The target is a DUF4388 domain-containing protein from Cyanobacteriota.

Target sequence: MKQENELPFGSDILADLQRGKLMIVNARKRNGLILYKDFHAEFAGPGSAVGGSFDMACQRVLPVGNFSLLEPESDEDRQKAYLIRRQWIRFTKQVTDEPQPIQRAQKILTQFEAFFDAQTVAQMPDEAFARLVGVLPQTVHMVRRSGGDSDGSRR

Starting minibinder sequence: DDDEEEEEAAEDRILELLKALVELEDGDFDEEKAQKVRKELAELLEELAAEDDDDDDDESSAEAAIVAFLLFQLNELMKWKRRRRRRRR

The predicted pose of the binder on its target:
Amino acid sequence: MKQENELPFGSDILADLQRGKLMIVNARKRNGLILYKDFHAEFAGPGSAVGGSFDMACQRVLPVGNFSLLEPESDEDRQKAYLIRRQWIRFTKQVTDEPQPIQRAQKILTQFEAFFDAQTVAQMPDEAFARLVGVLPQTVHMVRRSGGDSDGSRR
Amino acid sequence: DDDEEEEEAAEDRILELLKALVELEDGDFDEEKAQKVRKELAELLEELAAEDDDDDDDESSAEAAIVAFLLFQLNELMKWKRRRRRRRR
Repeated sequence: MKQENELPFGSDILADLQRGKLMIVNARKRNGLILYKDFHAEFAGPGSAVGGSFDMACQRVLPVGNFSLLEPESDEDRQKAYLIRRQWIRFTKQVTDEPQPIQRAQKILTQFEAFFDAQTVAQMPDEAFARLVGVLPQTVHMVRRSGGDSDGSRR
Repeated sequence: DDDEEEEEAAEDRILELLKALVELEDGDFDEEKAQKVRKELAELLEELAAEDDDDDDDESSAEAAIVAFLLFQLNELMKWKRRRRRRRR
């Protein structure tokens, strides 16, 4: 695997977002970026566009997994990445249709474990999931404690 | 046949399917078109899987992963549209 347009690890991601730079989450890795905004967060999964005018409200970022960003090489790359980001936004928004906070927390944890892996999810803080689906961090904590047999003990 | 050439052709098909999915989401939902898009996504996923991803642990083909995700998203959209239709009084 080679990615010649890959951005250097440890670059100033937030500063690049503030400059309006458009970047793409590497589709070839299990990775993503949590974008913290005023009272919520968004998840940009593999292939997603980040930056541009859409993420100017971002206050903090949290890389997830084997995180890697690419520079777009064409208008087609940018368009594809934007449309993929839209689908990742819909992915988490679908969970918010659940009216009960405990069920939202359960659903987002299950979906992330299914899409990534248990190790990646275990490393994510409760606050990130809470902001993604509009619940308190305590709700996420309680669900993770109650389902403590799910990470690596399931058959 | 070169795996990189096949991957570039798949990326073009992915973009067209993404555009079609946006039309289904933003416009009037057309179930016939949705089923056609689902069929094309499933065929593309099967083609990408048949080309063999020897490293199926954590570095599987990016295109296959994206197509599987889009298929999941389309199925959720169709379930949502059908559920709303059944709940009307």

All structures and outcomes here are computed predictions, plausible but untested by experiment.

Does methionine in place of the binder's Ala65 give better predicted affinity? Yes, and this mutant becomes the parent sequence, on which further changes are made. Alanine, in helix 3, has no lasting contact, whereas methionine rests against the target's Arg30. The longer side chain probably spans a gap that alanine cannot.

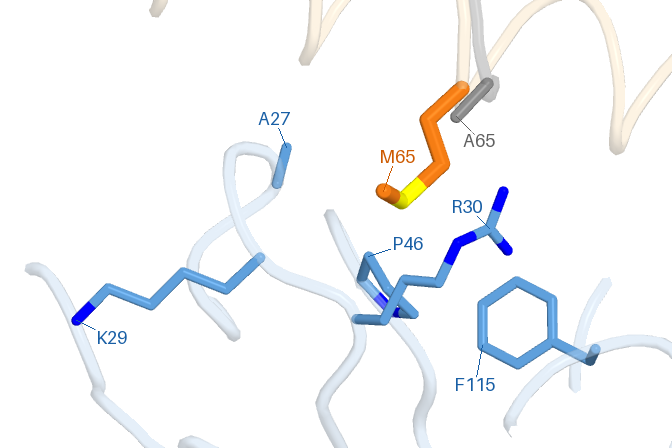
Methionine (orange) in place of Ala65 (gray), with target residues including Arg30, Pro46 and Phe115 (blue). These views use one predicted model apiece and draw its polar contacts as dashes; the text counts only contacts that most of the models share.

Is the mutant with aspartate in place of Glu11, alanine of Leu15, tryptophan of Phe72 and lysine of Arg84 predicted to bind more strongly? No, it appears to bind far more weakly. Position 15 gives up its packing against the target's Gln79 and Lys80. Tryptophan still meets target Phe91, but binder Gln73 no longer does. Either loss could contribute.

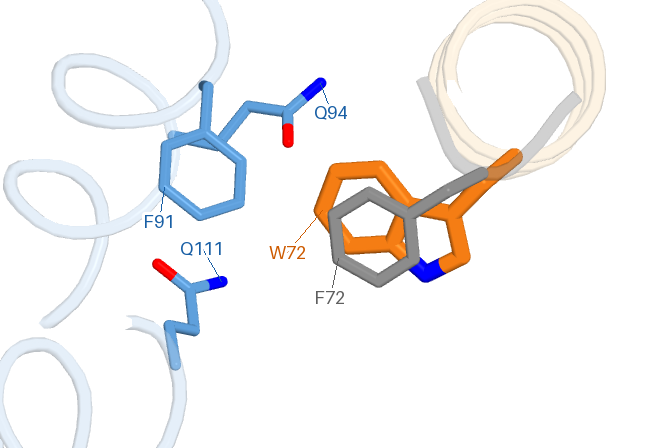
Tryptophan in place of Phe72, with target Phe91, Gln94 and Gln111.

How do glutamate in place of Lys19, alanine of Glu59, asparagine of Gln73 and alanine of Arg83 alter the binder's recognition of the target? Predicted recognition worsens sharply. In the parent sequence, Gln73 hydrogen-bonds to the backbone of target Gln87 and leans on Phe91, while the other three make little or no contact. The mutant cannot be placed reliably, so the cause is unclear.

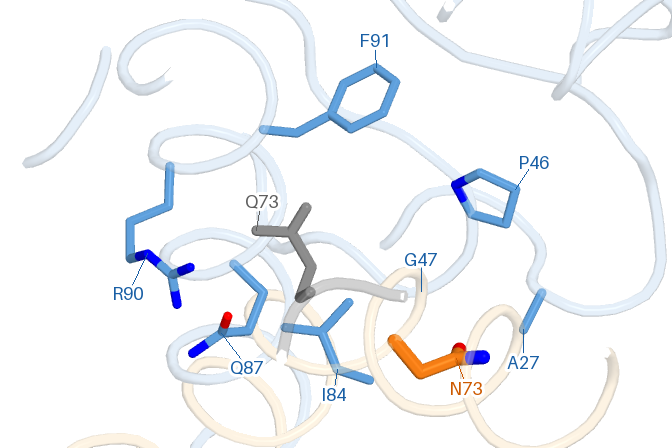
Asparagine in place of Gln73, overlaid on the parent's pose, with target Gln87, Arg90 and Phe91.

Does alanine in place of the binder's Arg85 weaken or strengthen the predicted association? It does neither, and the parent sequence stays. Neither side chain engages the target from this end of helix 3, and a new contact between binder Leu18 and target Gln87 brings no evident benefit.

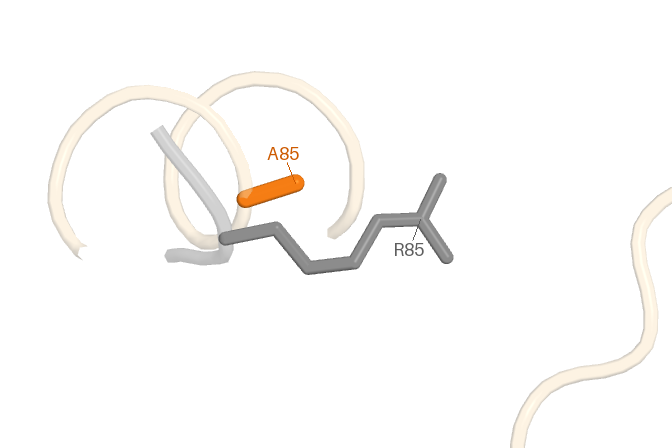
Alanine in place of Arg85, with no target residue near enough to show.

Could you say whether the binder attaches better with glutamine in place of Glu25, glutamate of Asp58 and glycine of Ala62? No, it is predicted to attach less well. Position 25 loses its salt bridges to target Arg86 and Arg90 but keeps its hydrogen bond to Gln87, and position 58 still only grazes the surface. Glycine gives up alanine's packing against target Ala27 and Arg28, and may also loosen helix 3.

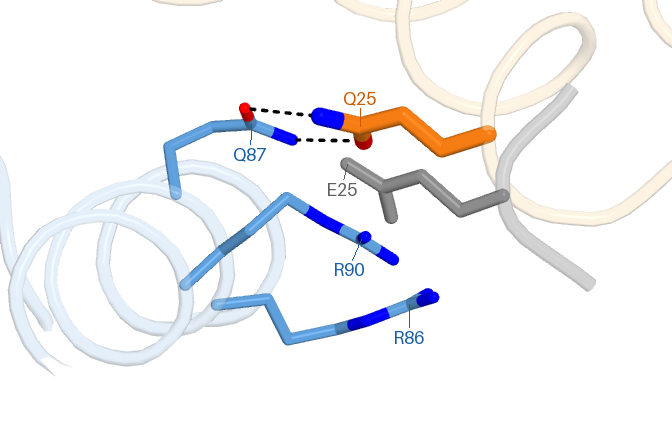
Glutamine in place of Glu25, with target Arg86, Gln87 and Arg90.

Do glutamine in place of Glu7, lysine of Glu59, proline of Ala62 and phenylalanine of Arg83 give the binder better affinity? No, predicted affinity is poorer. Proline keeps the contact with target Arg28 but loses Ala27, and may strain the helix. Lysine loses a faint contact with that arginine, perhaps through charge repulsion. The other two positions hardly meet the target.

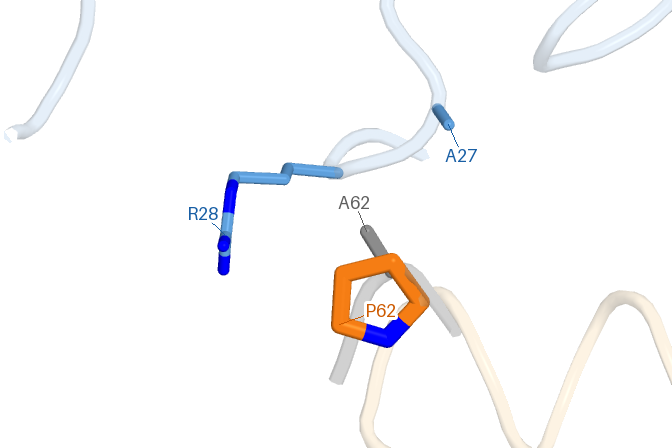
Proline in place of Ala62, with target Ala27 and Arg28.

Is the mutant with alanine in place of Glu59, methionine of Phe69 and asparagine of Gln73 predicted to bind more strongly? Yes, and it becomes the parent sequence. Alanine settles against target Arg28, with a hydrogen bond between their backbones. Methionine keeps the contacts with target Gln87, Trp88 and Phe91 and also reaches Phe115, while asparagine adds hydrogen bonds to Gln87 and Gln94.

No single change can take the credit. The binder's Ala59 and Asn73 also appear in the much poorer mutant carrying Glu19 and Ala83, so their companions seem to matter.

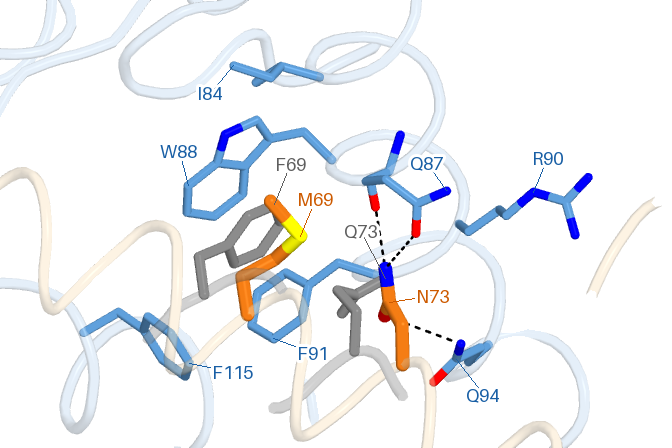
Methionine in place of Phe69 and asparagine of Gln73, with target Gln87, Trp88, Phe91, Gln94 and Phe115.

How is recognition altered by phenylalanine in place of the binder's Leu18, aspartate of Glu25 and leucine of Phe72? It is predicted to worsen greatly, with no dependable bound arrangement. In the parent sequence, position 18 sits against target Leu83 and Ile84, position 25 pairs with Arg86 and Arg90, and position 72 covers Phe91, Gln94 and Gln111. Crowding at the first site and shorter reach at the others are possible causes.

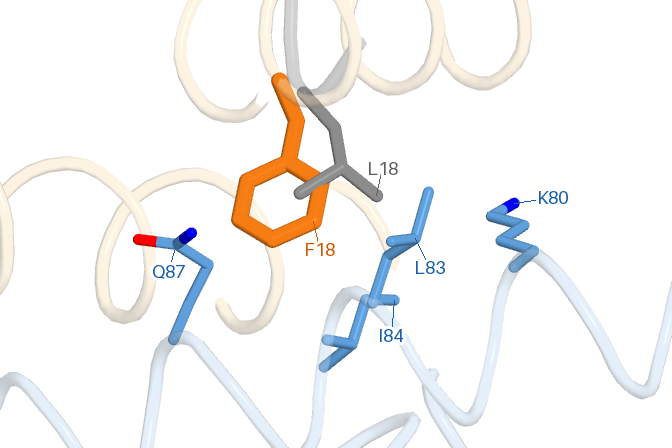
Phenylalanine in place of Leu18, overlaid on the parent's pose, with target Lys80, Leu83, Ile84 and Gln87.

Do glutamate in place of the binder's Leu15, glutamate of Asp58, phenylalanine of Glu63 and alanine of Arg88 weaken or strengthen the association? They are predicted to strengthen it, and all four enter the parent sequence. Position 15 still lies against target Lys80 and now adds a salt bridge to it. The longer acid at 58 reaches target Lys29 and hydrogen-bonds to Asn66 and the backbone of Arg30. Phenylalanine trades a salt bridge with target Arg28 for packing, and position 88 stays clear. The new polar contacts plausibly help, though none is tested alone.

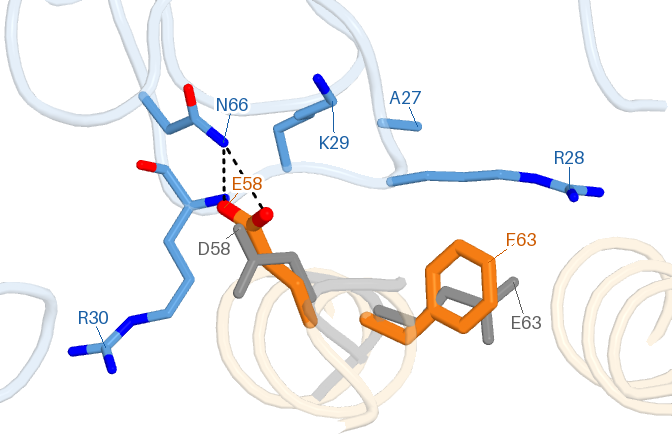
Glutamate in place of Asp58 and phenylalanine of Glu63, with target Arg28, Lys29, Arg30 and Asn66.

Could you say whether the binder attaches better with just glutamine in place of Glu25? No, it is expected to attach about as before, so glutamate stays. The salt bridges to target Arg86 and Arg90 disappear, yet glutamine hydrogen-bonds to Arg86 and Gln87 and still lies along Arg90. Reach and hydrogen bonding may matter more here than charge, which casts suspicion on the glycine in the earlier mutant sharing this change.

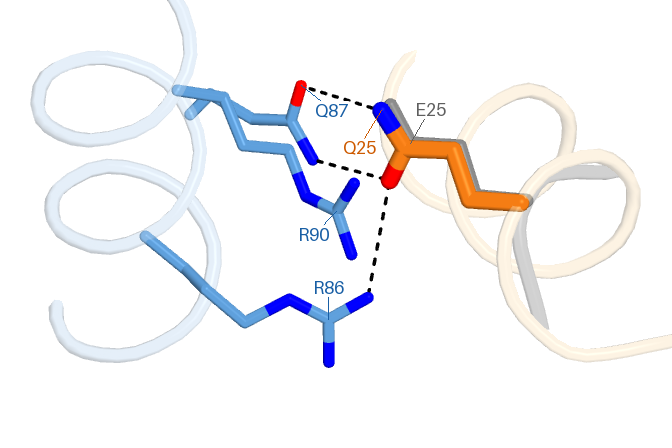
Glutamine in place of Glu25, beside target Arg86, Gln87 and Arg90.

Do phenylalanine in place of Leu21, tyrosine of Glu25 and leucine of Asn73 give better affinity than the parent sequence has? No, predicted affinity is far poorer, and no convincing complex emerges. All three original residues touch target Gln87, the last two through hydrogen bonds. Bulky rings and a nonpolar leucine probably suit this polar site badly.

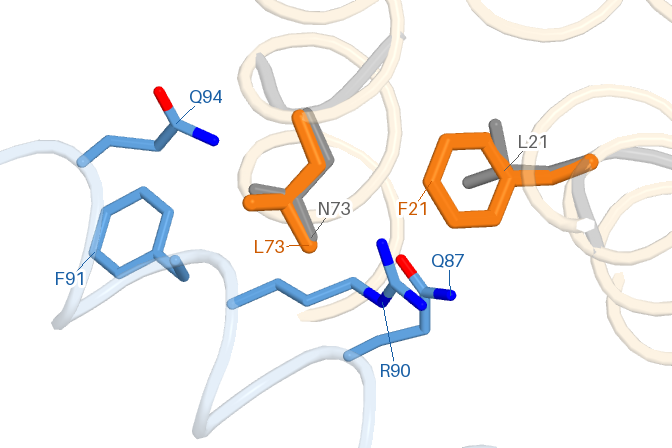
Leucine in place of Asn73 and phenylalanine of Leu21, overlaid on the parent's pose, with target Gln87, Arg90, Phe91 and Gln94.

Is the mutant with alanine in place of Glu7 predicted to bind more strongly? No, it appears comparable and is not kept. This helix 1 position loses its salt bridge to target Arg28, and binder Glu4 loses one to target Lys2. Both seem dispensable, the first perhaps because binder Glu11 also pairs with that arginine.

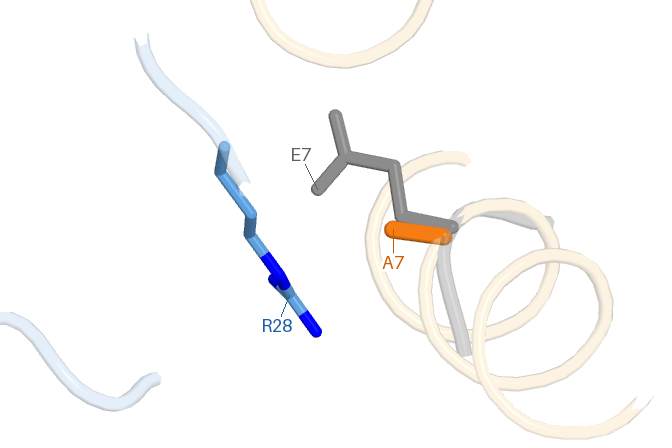
Alanine in place of Glu7, with target Arg28.

How do glutamine in place of the binder's Leu21, isoleucine of Ala62, leucine of Met65 and glutamine of Leu70 alter recognition? Modelled recognition worsens. Methionine touches target Pro46, Trp88, Phe115 and Phe116, of which leucine keeps only Phe115. Position 70 slips away from target Gln87, and binder Glu58 loses its hydrogen bond to target Asn66. These losses may outweigh isoleucine's wider contact with the target's Arg28 loop and a new hydrogen bond from position 21 to target Gln87.

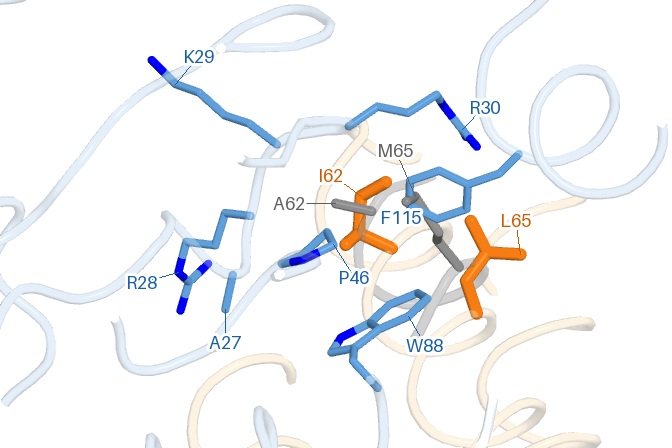
Isoleucine in place of Ala62 and leucine of Met65, with target Arg28, Pro46, Trp88 and Phe115.

Do alanine in place of the binder's Glu7, glutamate of Arg38 and lysine of Ser61 weaken or strengthen the association? They are predicted to do neither, and the parent sequence stands. Lysine loses serine's hydrogen bond to target Arg30 and puts a like charge beside it, though packing persists. Position 7 again loses its salt bridge, and position 38 is off the interface. A backbone hydrogen bond regained between binder Ala59 and target Arg28 may compensate.

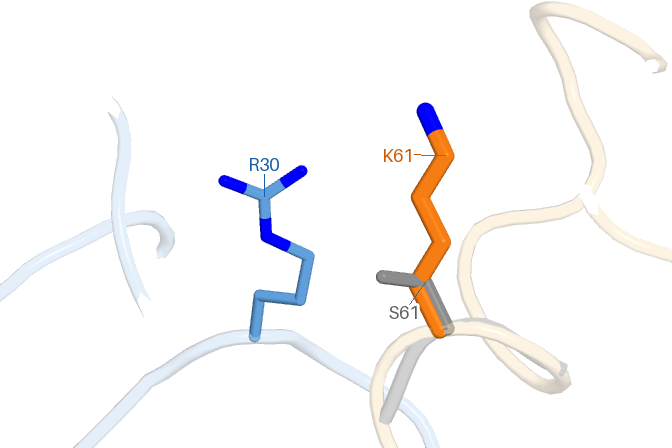
Lysine in place of Ser61, with target Arg30.

Could you say whether the binder attaches better with methionine in place of Glu11, isoleucine of Leu18 and glutamate of Met69? No, it is predicted to attach less well. Position 11 exchanges a salt bridge with target Arg28 for contact with Ala27, while isoleucine keeps leucine's partners. Glutamate hydrogen-bonds to the backbone of target Trp88, but holding a charge among the rings of Trp88, Phe91 and Phe115 is probably costly.

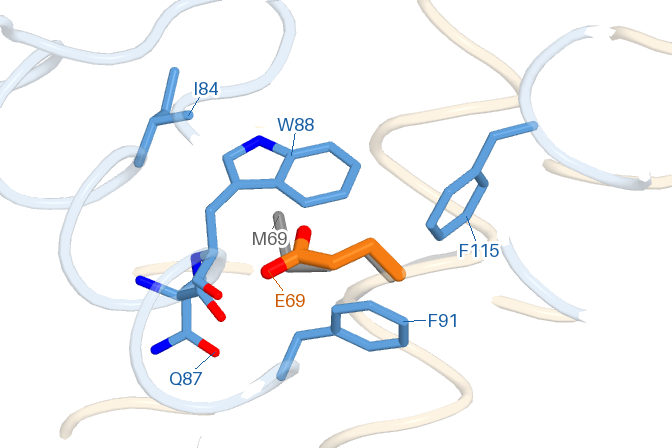
Glutamate in place of Met69, with target Gln87, Trp88, Phe91 and Phe115.

Does asparagine in place of the binder's Asp55 give better affinity? No, predicted affinity is about equal, and the change is dropped. This loop position has no stable contact in either form, which probably explains the indifference.

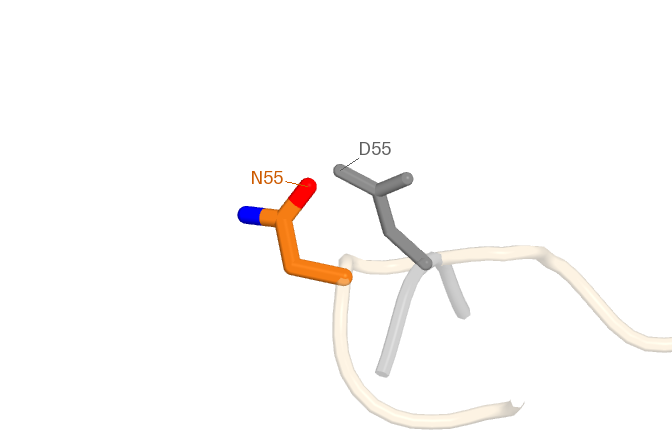
Asparagine in place of Asp55, with no target residue near enough to show.

The best design overall carries Glu15, Glu58, Ala59, Phe63, Met65, Met69, Asn73 and Ala88, and is predicted to bind far better than the starting sequence.

Final sequence: DDDEEEEEAAEDRIEELLKALVELEDGDFDEEKAQKVRKELAELLEELAAEDDDDDDEASSAFAMIVAMLLFNLNELMKWKRRRRRRAR

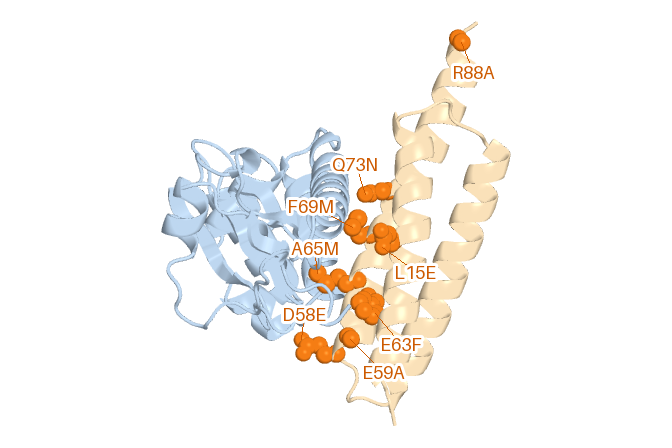
The final complex, with the target pale blue, the binder pale orange and the changed side chains as orange spheres.

What does this target want from a binder? The predictions favor flexible, nonpolar side chains at binder positions 65 and 69, against the target's aromatic patch of Trp88, Phe91, Phe115 and Phe116. They favor keeping phenylalanine at 72 beside that patch, and leucine at 18 against target Leu83 and Ile84. Around target Gln87, they favor hydrogen bonding from glutamate or glutamine at 25 and asparagine at 73, flanked by leucines at 21 and 70. Glutamates at 15 and 58 appear to suit the target's Lys80 and its basic loop from Arg28 to Arg30, with alanines at 59 and 62 fitting close to that loop.

The predictions discourage a charge at binder position 69, rings at 18, 21 or 25, a nonpolar residue at 73, and glycine or proline at 62, although each warning rests on mutants with several changes. Single changes away from the interface, at 55 and 85, make little predicted difference.